# Designing an antibody Fv against bacteriophage lambda head decoration protein D

The target was bacteriophage lambda head decoration protein D, from Flavobacteriaceae.

Target sequence: MSQVNLDGTPKEISTDNDSIVIKEVLIDIPGGKSLDVSGYTPTDVIKAGHIIIEETATGELKPLNVTDDEYVSLPSLHTYKGVLIATVLKSKPLASVMLSGDVNEAASPYPVPSGAKTALTHILFTQD

Starting heavy and light chains, each numbered sequentially: VH: EVQLVESGGGLVQPGGSLRLSCAASEFKLSKYEMSWVRQAPGKGLEWVSVIDYDGKTYYADSVKGRFTISRDNSKNTLYLQMNSLRAEDTGVYYCARAESNYYDYWGQGTLVTVSS VL: DIQMTQSPSSLSASVGDRVTITCQASQDIGNNLNWYQQKPGKAPKLLIFDASNLQTGVPSRFSASGSGTDFTFTISSLQPEDIATYYCHQLGVYPSTFGQGTRLEIK

Computed backbone of the complex, before any changes:
Amino acid sequence: MSQVNLDGTPKEISTDNDSIVIKEVLIDIPGGKSLDVSGYTPTDVIKAGHIIIEETATGELKPLNVTDDEYVSLPSLHTYKGVLIATVLKSKPLASVMLSGDVNEAASPYPVPSGAKTALTHILFTQD
Amino acid sequence: EVQLVESGGGLVQPGGSLRLSCAASEFKLSKYEMSWVRQAPGKGLEWVSVIDYDGKTYYADSVKGRFTISRDNSKNTLYLQMNSLRAEDTGVYYCARAESNYYDYWGQGTLVTVSS
Amino acid sequence: DIQMTQSPSSLSASVGDRVTITCQASQDIGNNLNWYQQKPGKAPKLLIFDASNLQTGVPSRFSASGSGTDFTFTISSLQPEDIATYYCHQLGVYPSTFGQGTRLEIK
Repeated sequence: MSQVNLDGTPKEISTDNDSIVIKEVLIDIPGGKSLDVSGYTPTDVIKAGHIIIEETATGELKPLNVTDDEYVSLPSLHTYKGVLIATVLKSKPLASVMLSGDVNEAASPYPVPSGAKTALTHILFTQD
Repeated sequence: EVQLVESGGGLVQPGGSLRLSCAASEFKLSKYEMSWVRQAPGKGLEWVSVIDYDGKTYYADSVKGRFTISRDNSKNTLYLQMNSLRAEDTGVYYCARAESNYYDYWGQGTLVTVSS
Repeated sequence: DIQMTQSPSSLSASVGDRVTITCQASQDIGNNLNWYQQKPGKAPKLLIFDASNLQTGVPSRFSASGSGTDFTFTISSLQPEDIATYYCHQLGVYPSTFGQGTRLEIK
């Protein structure tokens, strides 16, 4: 019989959409890089296809934050870096980041900002 | 078209208070870092304050402790509460929308005059 | 604080002239340097961001270059509507700072 585990409910995530949104990875930052998720508030899950930004001074990678189901503008002192390859939990934010490849924008977790598409010149964003 | 419209400026005596407003249209203010920038008569531009999309704020040393930047996302409006006003606070106050490290849109400004 | 020093502080030139304005930062700011135009009685307008990128809708006669501490802004062929004060600006470090401005007049 399970006992009191009020804050310990296991989190499950679906990764079924990861291979739909991530069509091809040509160049990446290898897995095991920790995302700085301390400012990310919308959900406990960061899905494949999420826009990843880099803090210029530190090289720290972060998910671009979301408000009202839309990405916020690029924060000061940051650049667009790439796209999250595989869905991760905030509690275990070890990530692989696409630098070059193909993304199905229609399956992306949020609409991709035009500024991100302009900056990420080695990533093709398609509608399928 | 993106628009920013400032209001609330006027004549006030030293030590007084004013609250400036900046109404935003054609974008959600909650998704951007927003700044106030001022310009004394005949002088250059001076940054005053910023609020980010998380609500974190920063201030120029010349206004810290006297001015408070805030916003109301439901009204899509940015505010600058100015207390303990001094003659050197006189100028035109602009709100500006930040994209990354630059201001891509500015309002037309509202004049604040601090004079006996 | 990062101080931004523009040169010259004012300048008079003829239509068709090449105009150059410089901006010097007191420390290395990489490419985090922007240029604004402010016409008399109007709000500033972004012309160039990140040292060299032309904002959408800005005429191609405007250009800029530089990195680190030394930056240059150029109007390749001055037009009558270019009467304005021009400001360099950094927002890579708080407090955000502007140059003192360069007032451009046409003879």

All structures and binding effects described here were predicted by computation, not measured.

## Heavy CDR1 and the CDR3 loops

The first candidate, heavy Tyr32→Leu + light Leu91→Ile, had lower predicted affinity than the starting design. Heavy Tyr32 had rested against target Ser73, while light Leu91 only grazed target Ser76 and Leu77. The mutant could not be placed reliably on the target, so its contacts were unknown.

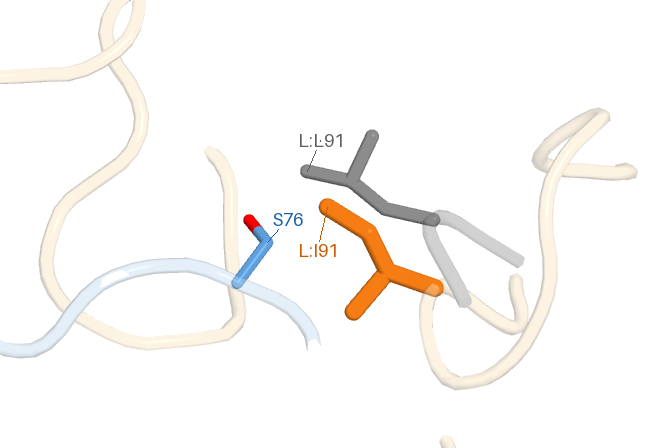
Light Leu91→Ile beside target Ser76, with the old side chain in gray, the new one in orange and the target in blue. Here and below, any dashes link polar atoms that lie close in one sampled model; the text counts only contacts that most of the models share.

Heavy Glu33→Gln + heavy Glu99→Phe was also expected to hurt binding. Heavy Glu33 had hydrogen-bonded to both the backbone and side chain of target Ser76, whereas heavy Glu99 lay at the fringe of the interface. No dependable complex emerged. A neutral amide may have been a weaker partner for that serine, or the phenyl ring may have fitted poorly.

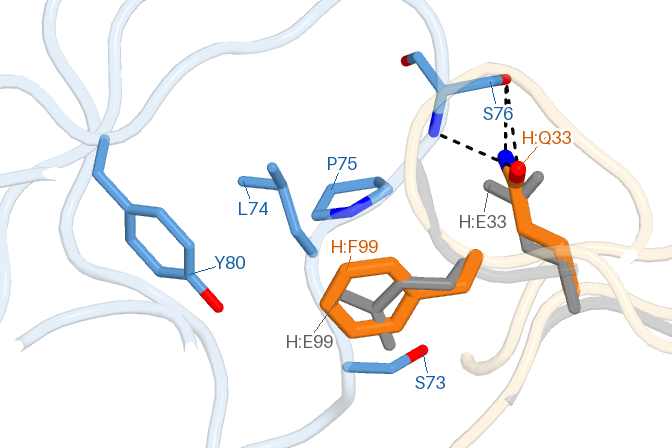
Heavy Glu33→Gln + heavy Glu99→Phe, with target Ser73 to Ser76 and Tyr80.

Heavy Tyr32→Trp + heavy Ser100→Met was predicted to diminish binding. Heavy Ser100 had packed against target Leu74, and their backbones had shared a hydrogen bond. Both mutations added bulk near this close approach, which suggested crowding, although the modelled complex was too uncertain to show it.

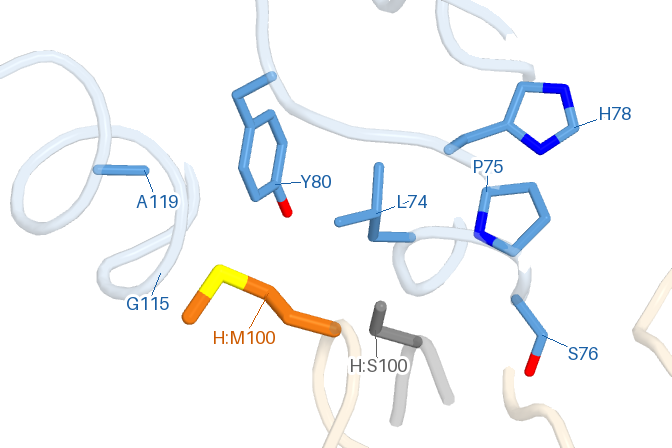
Heavy Ser100→Met, with target residues including Leu74, Pro75, Ser76 and His78.

With heavy Lys31→Arg + heavy Glu33→Asp, predicted affinity was much higher, and this candidate became the current lead. Heavy Arg31 kept the lysine's salt bridge to target Glu70, its packing against Val72 and its backbone hydrogen bonds to Ser73. It added hydrogen bonds to target Thr67 and packing against Glu70. The shorter heavy Asp33 still hydrogen-bonded to target Ser76 but now packed against Pro75, and the backbone of heavy Ser100 gained a bond to target Ser76. A shorter acid may have let the target loop settle closer.

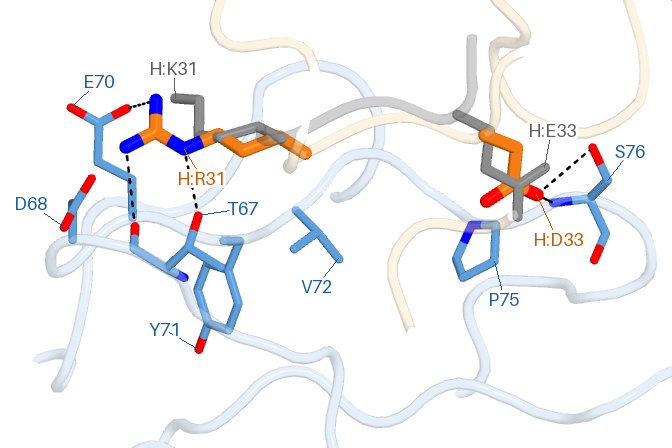
Heavy Lys31→Arg + heavy Glu33→Asp, with target residues including Thr67, Glu70, Pro75 and Ser76.

## Around target Leu74 to Leu77

Heavy Tyr53→Trp + light Tyr94→Phe was expected to hurt binding badly. In the current lead, heavy Tyr53 lay against target Asn65, Val72 and Pro75. Light Tyr94, which had hydrogen-bonded to target Ser76 in the starting design, now leaned on target Leu77. The mutant gave no trustworthy structure, and either the larger ring or the missing hydroxyl could have been responsible.

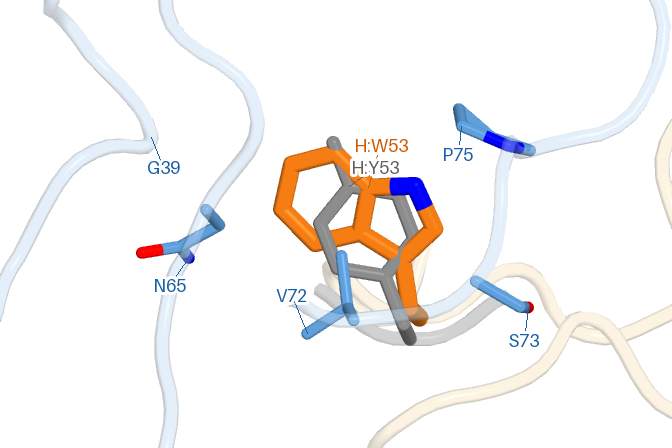
Heavy Tyr53→Trp, with target Gly39, Asn65, Val72, Ser73 and Pro75.

On its own, heavy Ser100→Tyr gave far lower predicted affinity. The serine had used its backbone to bond with target Leu74 and Ser76. Such bonds require the chains to lie close together, and an aromatic ring probably interfered, though no reliable binding arrangement was found to confirm this.

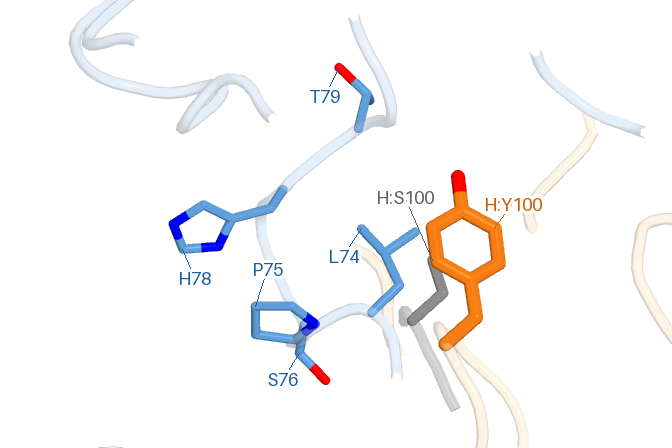
Heavy Ser100→Tyr, with target Leu74, Pro75, Ser76, His78 and Thr79.

## Heavy CDR1 at target Glu70

The reversion heavy Arg31→Lys left predicted affinity about the same, and the current lead retained arginine. Lysine traded the hydrogen bonds to target Thr67 for packing, while preserving the salt bridge to target Glu70 and the backbone bonds to Ser73. Because this candidate differed from the start only by heavy Asp33, that residue appeared to account for most of the earlier gain.

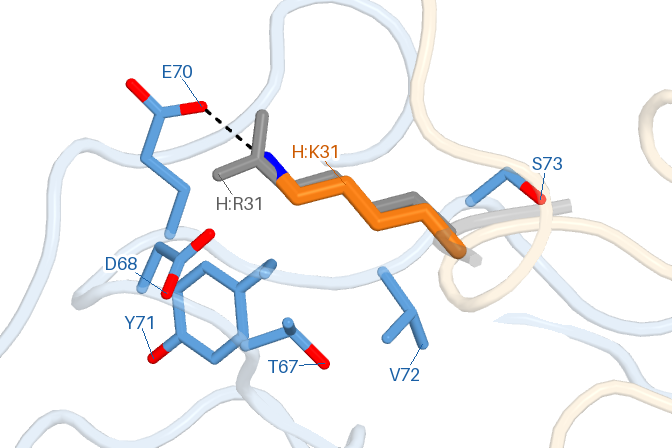
Heavy Arg31→Lys, with target Thr67, Asp68 and Glu70 to Ser73.

Heavy Arg31→Asn + light Gly92→Tyr was predicted to diminish binding sharply. Short, neutral asparagine could not replace the salt bridge to target Glu70, and tyrosine added bulk where light Gly92 had only brushed target Leu77. Either might have been costly, and the new contacts could not be modelled with confidence.

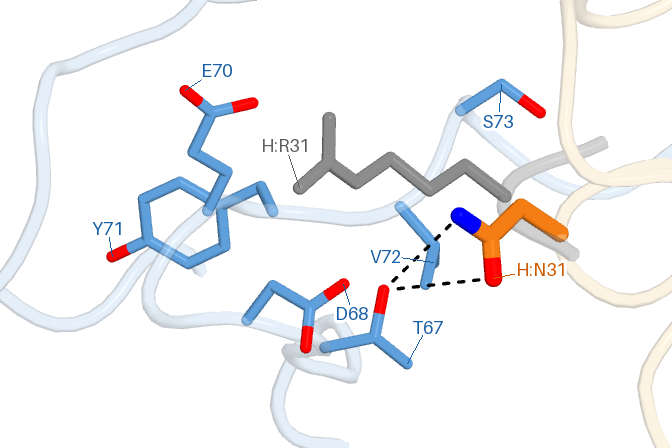
Heavy Arg31→Asn, with target Thr67, Asp68 and Glu70 to Ser73.

## Heavy CDR3 and CDR2

Heavy Glu99→Thr was predicted to boost binding and was carried into the current lead. Both side chains merely skimmed target Ser73 and Leu74. Elsewhere, heavy Asp54 gained packing against target Gly39, and heavy Arg31 lost a backbone hydrogen bond to target Ser73. These shifts did not clearly explain the gain. Removing a negative charge may have suited a site bearing acidic residues such as target Asp68 and Glu70.

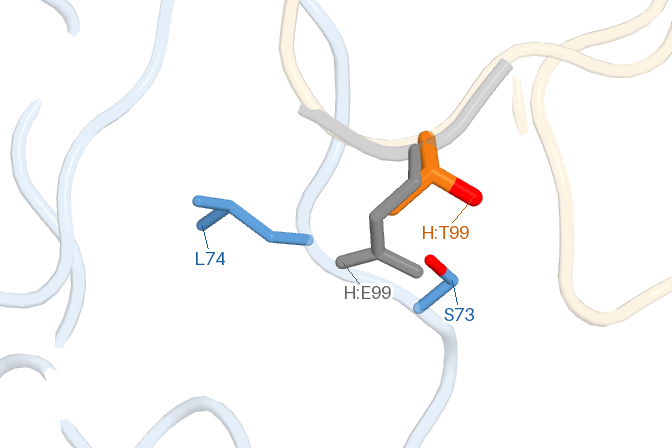
Heavy Glu99→Thr, with target Ser73 and Leu74.

For heavy Tyr53→Met + heavy Ser100→Gly, predicted affinity was higher again, and both mutations joined the current lead. Methionine kept the nonpolar packing against target Val72 and Pro75 but gave up Asn65. Glycine preserved the backbone bonds to target Leu74 and Ser76, which needed no side chain. Heavy Arg31 regained its lost bond, while heavy Asp33 lost its packing on target Pro75 and heavy Asp54 its contacts with target Gly39 and Asn65. A more adaptable fit may have outweighed those losses, but neither mutation could be credited alone.

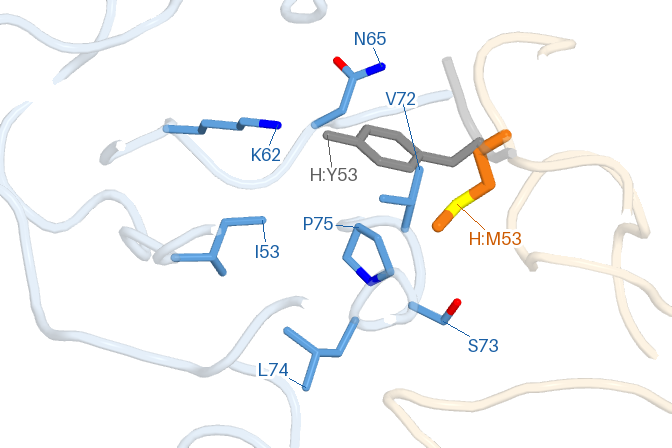
Heavy Tyr53→Met, with target residues including Asn65, Val72 and Pro75.

Heavy Asp54→His + light Tyr94→Phe lowered predicted affinity. Histidine reached target Gly39, where the aspartate no longer made any lasting contact, and phenylalanine lay against target Leu77 as tyrosine had. The contacts therefore offered no explanation for the decline.

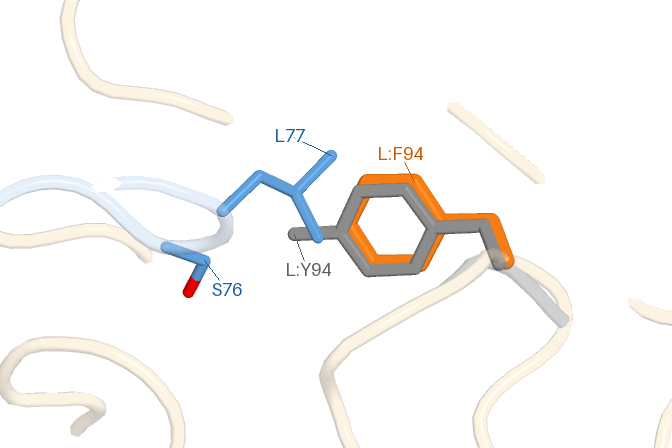
Light Tyr94→Phe, with target Ser76 and Leu77.

## Around target Ser73 and Leu74

Heavy Arg31→Lys + heavy Thr99→Pro made no clear difference to predicted binding, so the current lead stood. Lysine maintained the salt bridge to target Glu70 and the bond to the Thr67 backbone, though not the bond to its side chain. Proline stayed peripheral, like threonine, and heavy Asn101 gained a hydrogen bond to the backbone of target His78. Once more, either positive residue seemed adequate at heavy position 31.

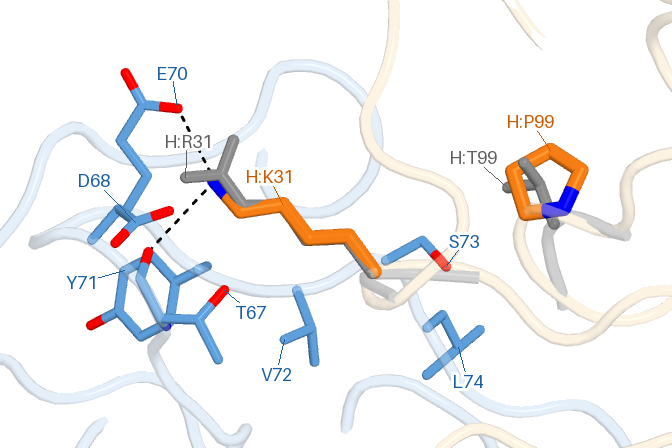
Heavy Arg31→Lys + heavy Thr99→Pro, with target residues including Thr67, Glu70, Ser73 and Leu74.

Heavy Tyr32→Asn + light Tyr94→Phe was expected to hurt binding greatly. Asparagine still packed against target Ser73 and even hydrogen-bonded to it, and phenylalanine stayed on target Leu77, but light Leu91 lost its packing against target Ser76. The tyrosines may have supported the shape of the binding surface in ways that a new hydrogen bond could not replace.

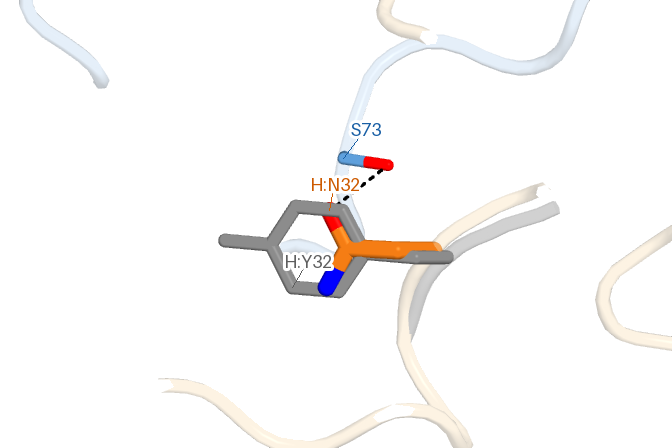
Heavy Tyr32→Asn, with target Ser73.

Heavy Gly100→Glu gave much lower predicted affinity. Glutamate kept the backbone bonds, added another to target Ser76 and packed against target Leu74. Heavy Asp33 and Met53 also gained packing, although heavy Arg31 lost a backbone bond to target Ser73. The contacts alone did not explain so large a drop, which may have reflected the cost of fitting a larger, charged side chain into a close interface.

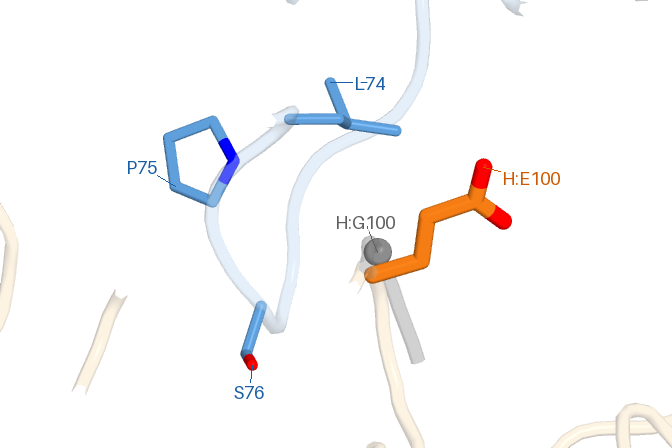
Heavy Gly100→Glu, with target Leu74, Pro75 and Ser76.

## The whole interface

The best design combined heavy Lys31→Arg + Glu33→Asp + Tyr53→Met + Glu99→Thr + Ser100→Gly with an unchanged light chain. Its predicted affinity was far higher than the starting design's, and its interface was modelled with confidence.

Final sequences: VH: EVQLVESGGGLVQPGGSLRLSCAASEFKLSRYDMSWVRQAPGKGLEWVSVIDMDGKTYYADSVKGRFTISRDNSKNTLYLQMNSLRAEDTGVYYCARATGNYYDYWGQGTLVTVSS VL: DIQMTQSPSSLSASVGDRVTITCQASQDIGNNLNWYQQKPGKAPKLLIFDASNLQTGVPSRFSASGSGTDFTFTISSLQPEDIATYYCHQLGVYPSTFGQGTRLEIK

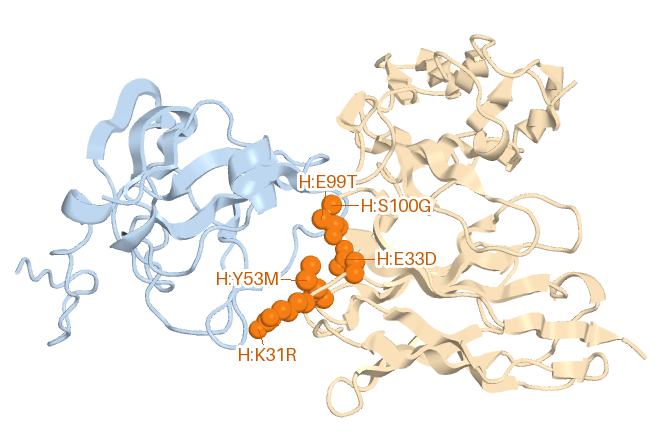
The final complex, with the target in pale blue, the binder in pale orange and side chains that differ from the start as orange spheres.

The predictions favored a binder that followed the target loop from Thr67 to Leu77 closely, bonding to its backbone. They favored a long, positive Arg or Lys at heavy position 31 for target Glu70, and a short acid, Asp, at heavy 33 for target Ser76. Heavy 100 did best when small, with its backbone against target Leu74 and Ser76. Glycine there worked well alongside a flexible, nonpolar Met at heavy 53 over target Val72 and Pro75, and neutral Thr was preferred to Glu at heavy 99.

Unchanged residues completed the modelled interface. Heavy Lys28 formed a salt bridge with target Asp68, heavy Asn101 bonded to the backbone of target Leu77, and heavy Tyr32, light Leu91 and light Tyr94 packed against target Ser73, Ser76 and Leu77, respectively.

The predictions argued most clearly against a bulky or acidic residue at heavy 100. They also disfavored every candidate that removed the charge at heavy 31 or 33, or replaced heavy Tyr32 or light Tyr94, although those mutations were tested only alongside others.